# Fitting a minibinder to the ChsH2 OB-fold domain

The starting design is a 63-residue minibinder with three strands and a helix. It lies against the strands and one long loop of its target, a ChsH2 C-terminal OB-fold domain-containing protein from Burkholderiales. Every structure here is a computer model, and every binding outcome is a prediction drawn from those models, not a measurement.

Target sequence: MSPVAASPAPLTLSRCADCGRLDGAGRTVCAGCLSFRLEPVEAPGSGRLATWTTIRRAPSQFREDAPYDVAVVDLDAGPRVTGRLAAGGAVPEVGAAVRALACDAPYLLFELLPAAPSDSPDASPR

Starting binder sequence: GEEVIMDWPFPDPKDREDIQQGLDYIRDPFLNGGFDPNEEVIIVIFFNKDDKIVIRVILRDLQ

The predicted pose of the binder on its target:
Amino acid sequence: MSPVAASPAPLTLSRCADCGRLDGAGRTVCAGCLSFRLEPVEAPGSGRLATWTTIRRAPSQFREDAPYDVAVVDLDAGPRVTGRLAAGGAVPEVGAAVRALACDAPYLLFELLPAAPSDSPDASPR
Amino acid sequence: GEEVIMDWPFPDPKDREDIQQGLDYIRDPFLNGGFDPNEEVIIVIFFNKDDKIVIRVILRDLQ
Repeated sequence: MSPVAASPAPLTLSRCADCGRLDGAGRTVCAGCLSFRLEPVEAPGSGRLATWTTIRRAPSQFREDAPYDVAVVDLDAGPRVTGRLAAGGAVPEVGAAVRALACDAPYLLFELLPAAPSDSPDASPR
Repeated sequence: GEEVIMDWPFPDPKDREDIQQGLDYIRDPFLNGGFDPNEEVIIVIFFNKDDKIVIRVILRDLQ
């Protein structure tokens, strides 16, 4: 049996009971079919960075946290979600692998994983 | 004066879900009184020279 690697924290997503679409948590209606029949479901918090930015001054609820990075993550489970990137990791690049961390805060938290060998020709943003 | 506090590029302007995620992230915390009352929050959406959509947030001091 292989050694256990660090795993992404699970995320609670929203699944539409009518059409099966997965979205991030917190929705009141399905983004695809407008159903109100949404159920929580857990999924692995693994994915890839879709886009990111640095917020240099934050709104009042996070004023003391700035500067920090925010990203849209394309989860392996399917939906896109928004969260923060943990400080101290590698330089963010579009397409970089990320995993969710357990977090008590009212936001999702991801960390960049070490870059894989360069076998993806379009890893850089354009 | 004005200060750019965020520039968020979106590499595929046809990808509505990415752009919607960015707009949703900004709307509530940035627009609902999250900064000093003497500052205006200006949101600009534009295409940059690489044909990416950028959401830019600017704080403008009214004093």

The binder's first strand runs along the target, with backbone hydrogen bonds from Ile5, Asp7 and Pro9 to the target's Arg56, Thr53 and Thr51. Binder Met6 and Trp8 rest on the neighbouring surface. The helix covers the target's Val70, Val72 and Arg80 to Thr82, and its far end and the loop after it meet the target loop from Arg56 to Arg63. Acidic binder residues pair with the target's Arg21, Arg57, Arg63 and Arg80.

Each variant mutates the working design, the best binder so far, and is compared with it.

## The first strand, the helix and its flanking loops

Should p.Phe10Asp and p.Gln21Arg be made together, predicted recognition of the target will deteriorate sharply. Phe10, on the first strand, lies against the target's Thr51, while Gln21, on the helix, hydrogen-bonds to the target's Thr82 and the backbone of Arg80. The variant cannot be placed reliably. Losing an aromatic contact could be responsible, as could putting a positive charge beside Arg80. Neither mutation is kept.

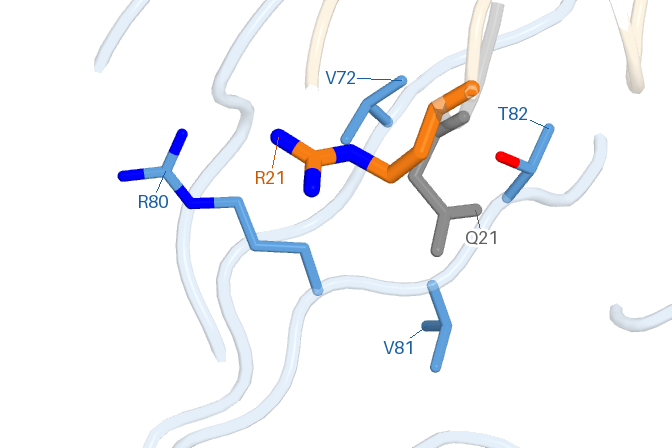
Binder p.Gln21Arg, laid onto the earlier pose near target Val72, Arg80, Val81 and Thr82, with the old side chain gray, the new one orange and target residues blue. Only one of the repeated predictions is pictured each time, with dashes for its possible hydrogen bonds; the text goes by what most predictions agree on, which may be fewer bonds.

From what the model says, p.Gly22Val likely diminishes binding a great deal. Gly22 sits in the helix without any lasting target contact, and the valine version has no dependable docking position. The contacts offer no explanation, and the working design stays as it is.

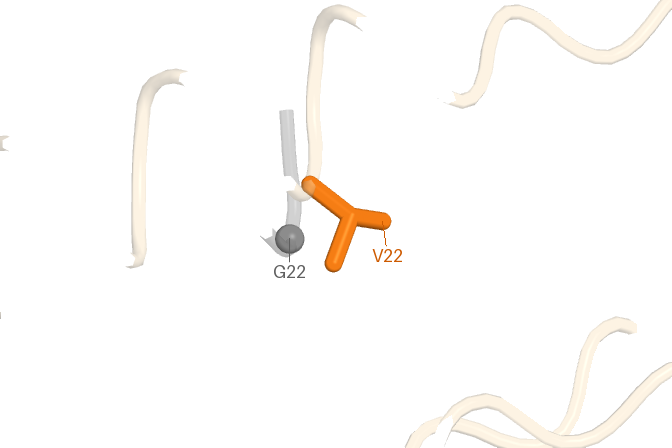
Binder p.Gly22Val, with no target residue near enough to draw.

The predicted affinity class for p.Asp36Leu is severely compromised. Asp36, in the loop after the helix, forms a salt bridge with the target's Arg63. Leucine cannot pair with that charge, which may be why the model finds no convincing complex. The aspartate stays.

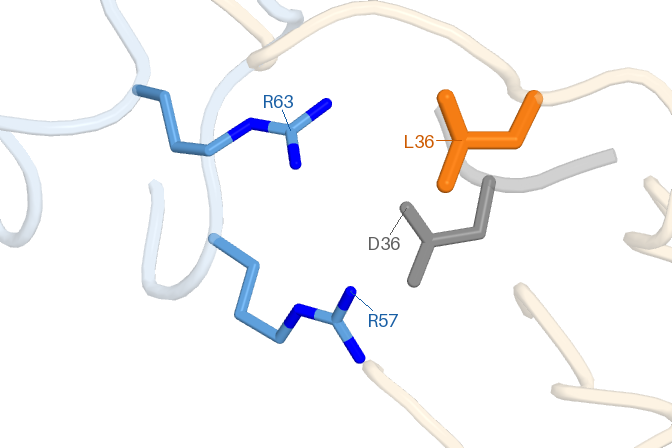
Binder p.Asp36Leu, laid onto the earlier pose near target Arg57 and Arg63.

Together, p.Pro11Met, p.Asp18Asn, p.Glu39Asp and p.Leu59Met are a probable major impairment on the target. Pro11, in the loop before the helix, only grazes the target's Ala50 and Thr51. Asp18, on the helix, pairs with the target's Arg80, while Glu39 and Leu59, on the second and third strands, meet its Arg57. The variant's position is uncertain, so no single mutation can be blamed, and all are dropped.

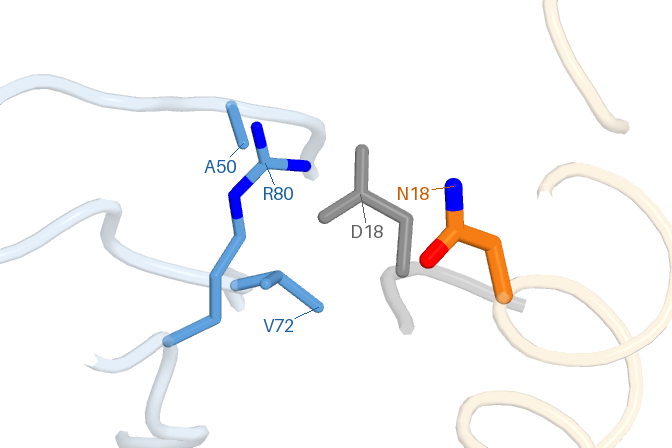
Binder p.Asp18Asn, laid onto the earlier pose near target Ala50, Val72 and Arg80.

With p.Asp7Glu, p.Glu17Gln, p.Phe30Met and p.Phe35Gln, the binder's computed affinity falls steeply. Asp7 bonds through its backbone to the target's Thr53, and Glu17 pairs with its Arg21. The binder's Phe30 and Phe35 cover the target's Pro59, along with Ile55 and Ala58 respectively. Again no trustworthy pose emerges. Removing a charge and both rings at once plausibly costs too much, and the set is discarded.

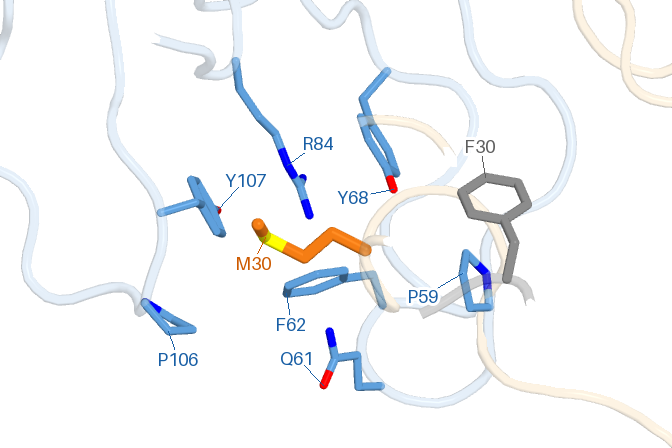
Binder p.Phe30Met, laid onto the earlier pose near target residues including Pro59, Gln61, Phe62 and Tyr68.

For predicted binding, the combination of p.Pro9Val, p.Gly22Val, p.Pro29Glu and p.Pro37Glu is beneficial. Val9 keeps the backbone bond to the target's Thr51, and Val22 brushes its Thr51 and Val72. Glu29 trades proline's close fit against the target's Pro59 for light contact there, while Glu37, in the loop, makes no lasting contact. Binder Trp8 loses its hydrogen bond to Thr51 and its contact with the target's Ala71, and binder Tyr25 leaves the target's Ile55.

These contacts do not explain the gain. Replacing prolines may relax the binder's backbone, since proline often fits poorly in strands and helices. Val22 fares badly alone, so its effect seems to depend on its company. This variant becomes the working design.

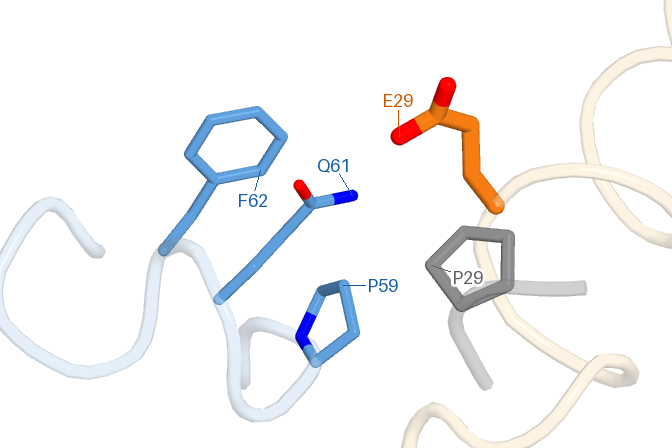
Binder p.Pro29Glu beside target Pro59, Gln61 and Phe62.

## The middle of the helix and the outer strands

Should p.Gln21Ile be made, recognition of the target is expected to deteriorate. Gln21 hydrogen-bonds to the target's Thr82 and lies against its Val72, Arg80 and Val81, whereas isoleucine retains only the Arg80 contact. Farther away, binder Gly34 and Phe35 lose their hold on the target loop. The site appears to suit a long, neutral side chain with a polar tip, and glutamine stays.

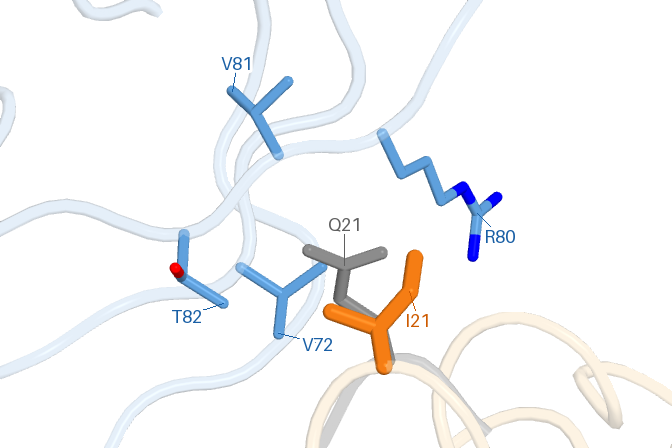
Binder p.Gln21Ile beside target Val72, Arg80, Val81 and Thr82.

According to the model, p.Phe35Ile with p.Glu39Leu likely has little effect on binding. Ile35 only skims the target's Pro59, where phenylalanine covers both Ala58 and Pro59, and Leu39 gives up the salt bridge to the target's Arg57. Either those contacts are dispensable here or something offsets their loss. The pair is not adopted.

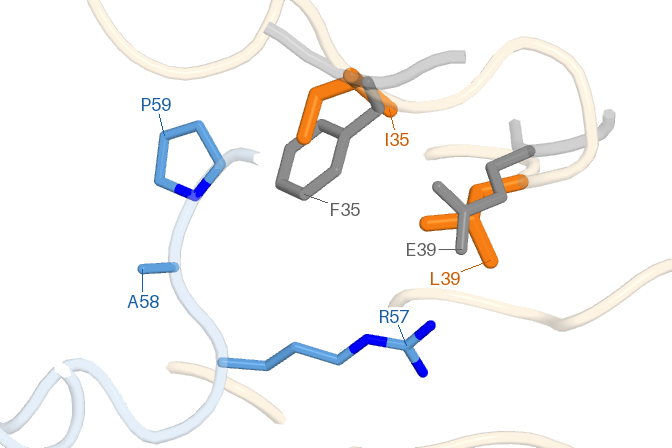
Binder p.Phe35Ile and p.Glu39Leu beside target Arg57, Ala58 and Pro59.

The modelled affinity class for p.Ile53Leu is essentially unaltered. This position on the binder's third strand has no lasting target contact with either side chain, so a swap between similar hydrophobic residues probably goes unnoticed. Isoleucine remains.

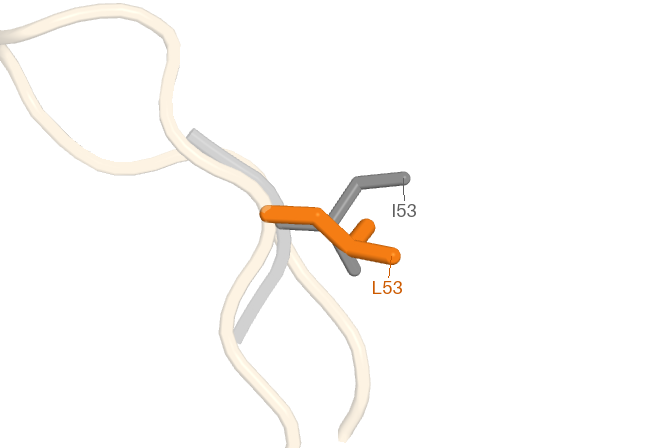
Binder p.Ile53Leu, with no target residue near enough to draw.

## Around the target's Arg80 and Arg57

On this target, p.Asp18Leu is a probable improvement. Aspartate engages only the target's Arg80, through packing and a salt bridge. Leucine gives up the bridge but nestles among the target's Ala50, Thr51, Val72 and Arg80. Binder Trp8, Phe10 and Gln21 shed some nearby contacts. Covering this largely nonpolar patch seems to be worth more than the charge pair, and Leu18 joins the working design.

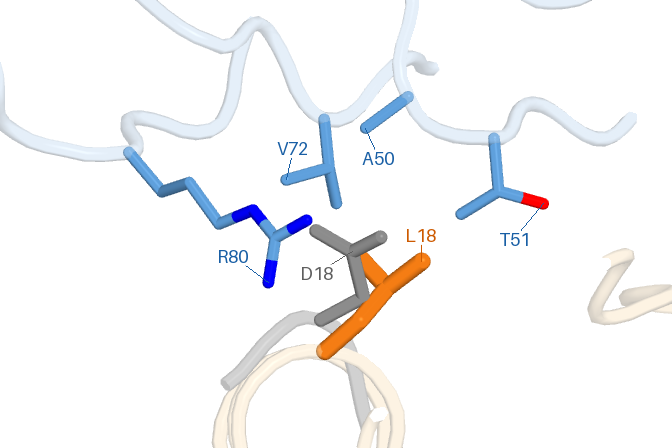
Binder p.Asp18Leu among target Ala50, Thr51, Val72 and Arg80.

With p.Asn38Asp and p.Glu39Val, predicted affinity rises. Loop position 38 makes no lasting target contact before or after, and Val39 only grazes the target's Arg57, where glutamate forms a salt bridge. Nearby, however, binder Asp36 now lies against the target's Ser60, hydrogen-bonds to it through the backbone and re-forms its bridge with Arg63. The pair may help by reseating the binder's loop. Both mutations are carried forward, and in this working design binder Glu37 pairs with the target's Arg57 and Arg63.

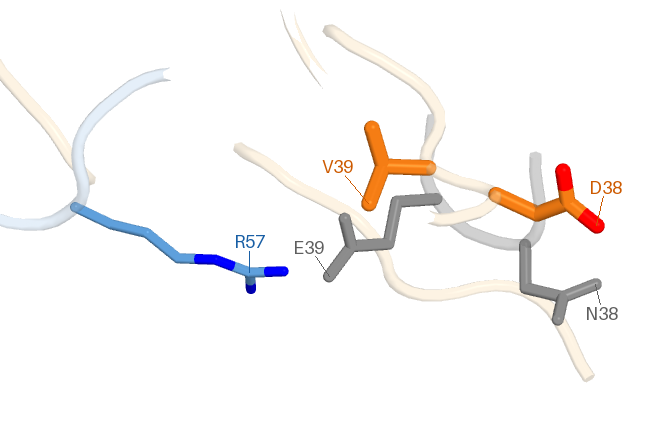
Binder p.Asn38Asp and p.Glu39Val, with target Arg57.

For computed binding, the set p.Ile5Val, p.Leu18Ile, p.Tyr25Gln and p.Glu37Leu is very harmful. Val5 and Ile18 keep their predecessors' contacts. Gln25, on the helix, hydrogen-bonds to the target's Thr82 but no longer reaches its Val70. Leu37 loses the bridges to the target's Arg57 and Arg63, and binder Asp36 lets go of Ser60 and Arg63. The loosened loop is a reasonable suspect, though the mutations cannot be separated. None is kept.

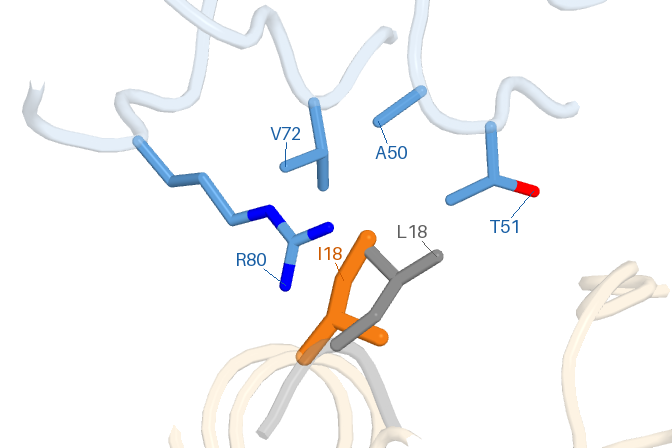
Binder p.Leu18Ile among target Ala50, Thr51, Val72 and Arg80.

## The two ends of the helix

Should p.Leu18Lys be made, modelled recognition of the target will deteriorate greatly. Lysine still lies against the target's Ala50, Val72 and Arg80, and even gains a salt bridge to its Asp74. But it leaves Thr51 and brings a positive charge close to Arg80. Repulsion and a poorer nonpolar fit probably outweigh the new bridge, so leucine stays.

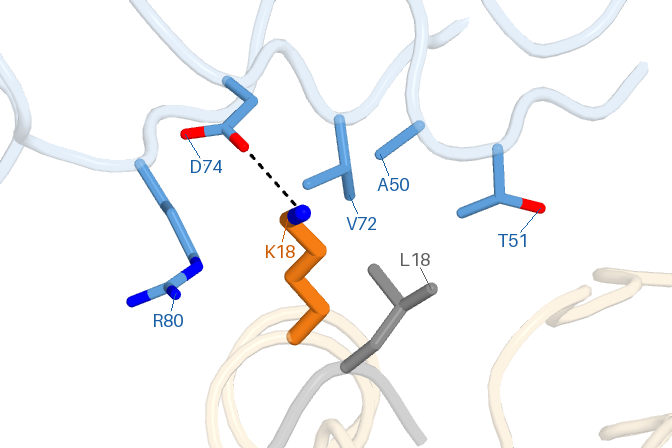
Binder p.Leu18Lys among target Ala50, Thr51, Val72, Asp74 and Arg80.

The model suggests that p.Glu29Leu likely diminishes binding. Leucine settles against the target's Pro59 and Phe62, which glutamate only brushes. Meanwhile binder Phe30 loses the target's Ile55, although Tyr25 regains it, and binder Asp36 loses the target's Ser60. Tighter local packing may come at the cost of displacing neighbours. Glutamate is retained.

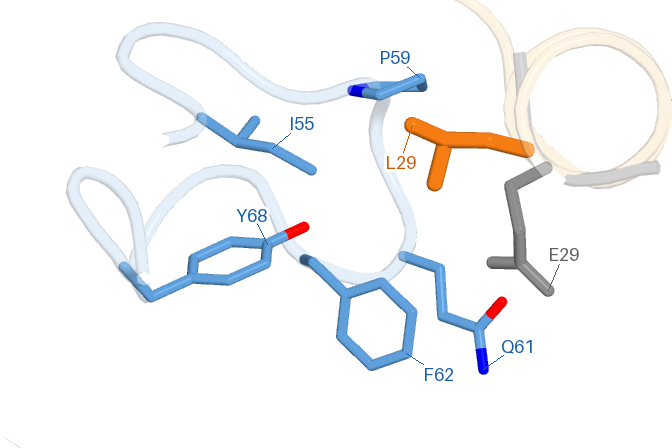
Binder p.Glu29Leu near target Ile55, Pro59, Gln61, Phe62 and Tyr68.

The expected affinity class for p.Leu18Gln is heavily compromised. Glutamine touches the target's Thr51 and Arg80 but not its Ala50 or Val72. Binder Trp8, Phe10 and Gln21 recover their earlier contacts, apparently without making up the difference. Glutamine offers neither leucine's nonpolar coverage nor aspartate's charge, which may explain the result. Leu18 stays.

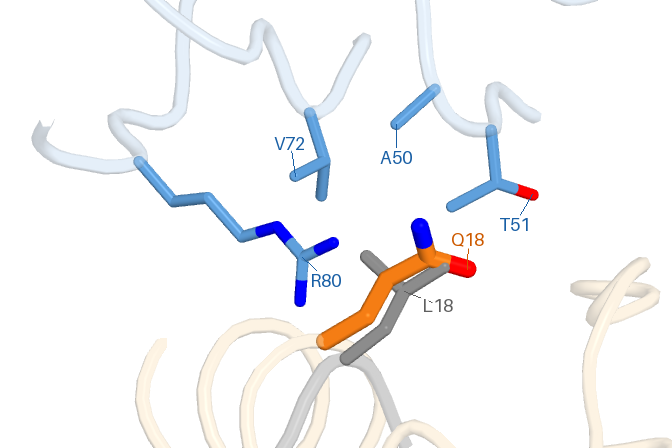
Binder p.Leu18Gln among target Ala50, Thr51, Val72 and Arg80.

## Along the target loop

Taken together, p.Ile5Leu, p.Phe35Arg, p.Glu37Tyr and p.Asp61Leu are a probable severe impairment on the target. Leu5 preserves the contacts with the target's Arg56 and Arg57, but Arg35 abandons its Ala58 and Pro59 and just grazes Gln61. Tyr37 loses the bridges to Arg57 and Arg63, and Leu61, on the third strand, loses aspartate's bridge to Arg57. Binder Gly34 and Asp36 also detach from the target's Ser60. Removing acids and adding a positive charge likely clashes with this arginine-rich loop, and the set is dropped.

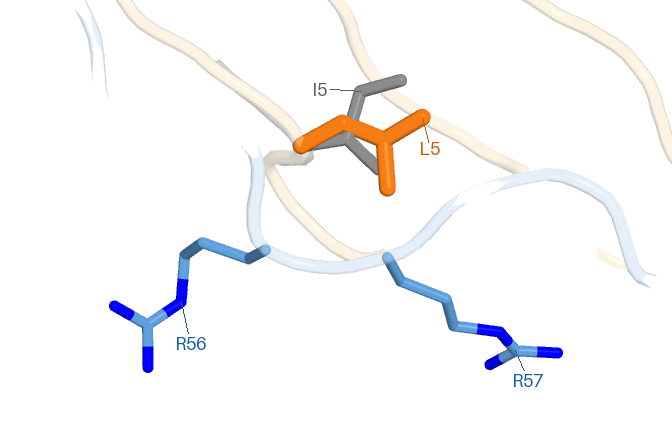
Binder p.Ile5Leu beside target Arg56 and Arg57.

With p.Phe35Tyr, predicted affinity stays about where it is. The ring still covers the target's Ala58 and Pro59, and the new hydroxyl group allows a hydrogen bond to the backbone of its Arg57. That bond may only repay the cost of taking the hydroxyl out of water. Phenylalanine remains.

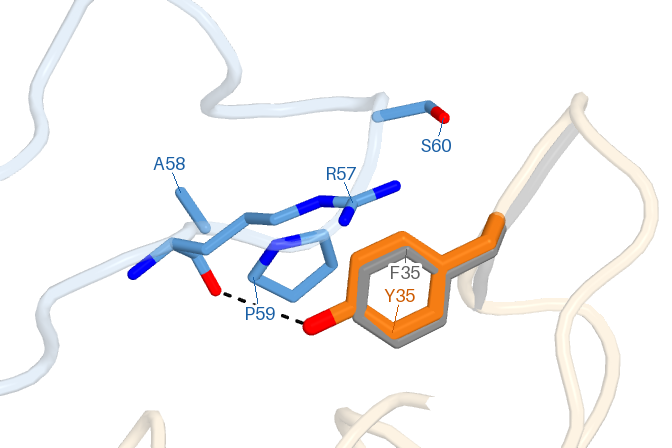
Binder p.Phe35Tyr beside target Arg57, Ala58, Pro59 and Ser60.

## The finished interface

The best design overall carries p.Pro9Val, p.Asp18Leu, p.Gly22Val, p.Pro29Glu, p.Pro37Glu, p.Asn38Asp and p.Glu39Val. It is predicted to bind far better than the starting design, and its interface is modelled with confidence.

Final binder sequence: GEEVIMDWVFPDPKDRELIQQVLDYIRDEFLNGGFDEDVEVIIVIFFNKDDKIVIRVILRDLQ

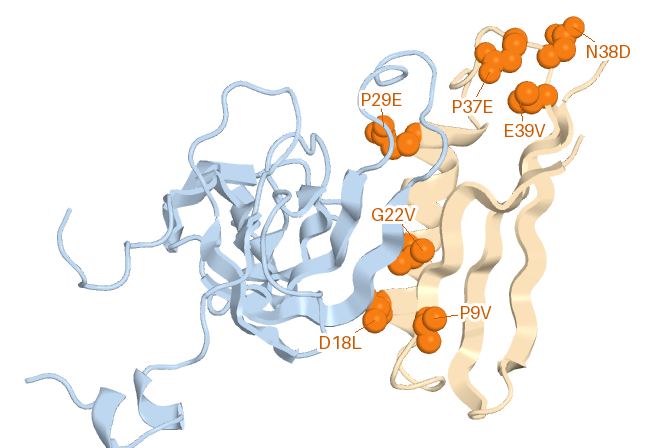
The whole final complex, with the target pale blue, the binder pale orange and side chains that differ from the start as orange spheres.

## What this target wants

The predictions favor a binder strand whose positions 5, 7 and 9 make backbone hydrogen bonds to the target's Arg56, Thr53 and Thr51, with Met6 and Trp8 covering the adjoining surface. On the helix, they favor leucine at 18, over the target's Ala50, Thr51, Val72 and Arg80, and glutamine at 21, bonded to its Arg80 and Thr82. Aromatic residues at binder positions 25, 30 and 35 cover the target's Val70, Ile55 and Pro59, although 35 has some latitude.

Around that core, the models favor acids facing the target's arginines. Binder Asp36 and Glu37 hold Arg63, while Glu3, Glu37 and Asp61 surround Arg57, and Asp15 and Glu17 pair with Arg80 and Arg21. Binder position 39 can do without its charge.

The predictions argue against a positive charge near the target's Arg80, lysine or glutamine at binder position 18, isoleucine at 21, leucine at 29, and stripping the acids from 36 and 37. An added contact is no guarantee of better predicted binding, particularly when it pulls the binder's loop away from the target's Ser60.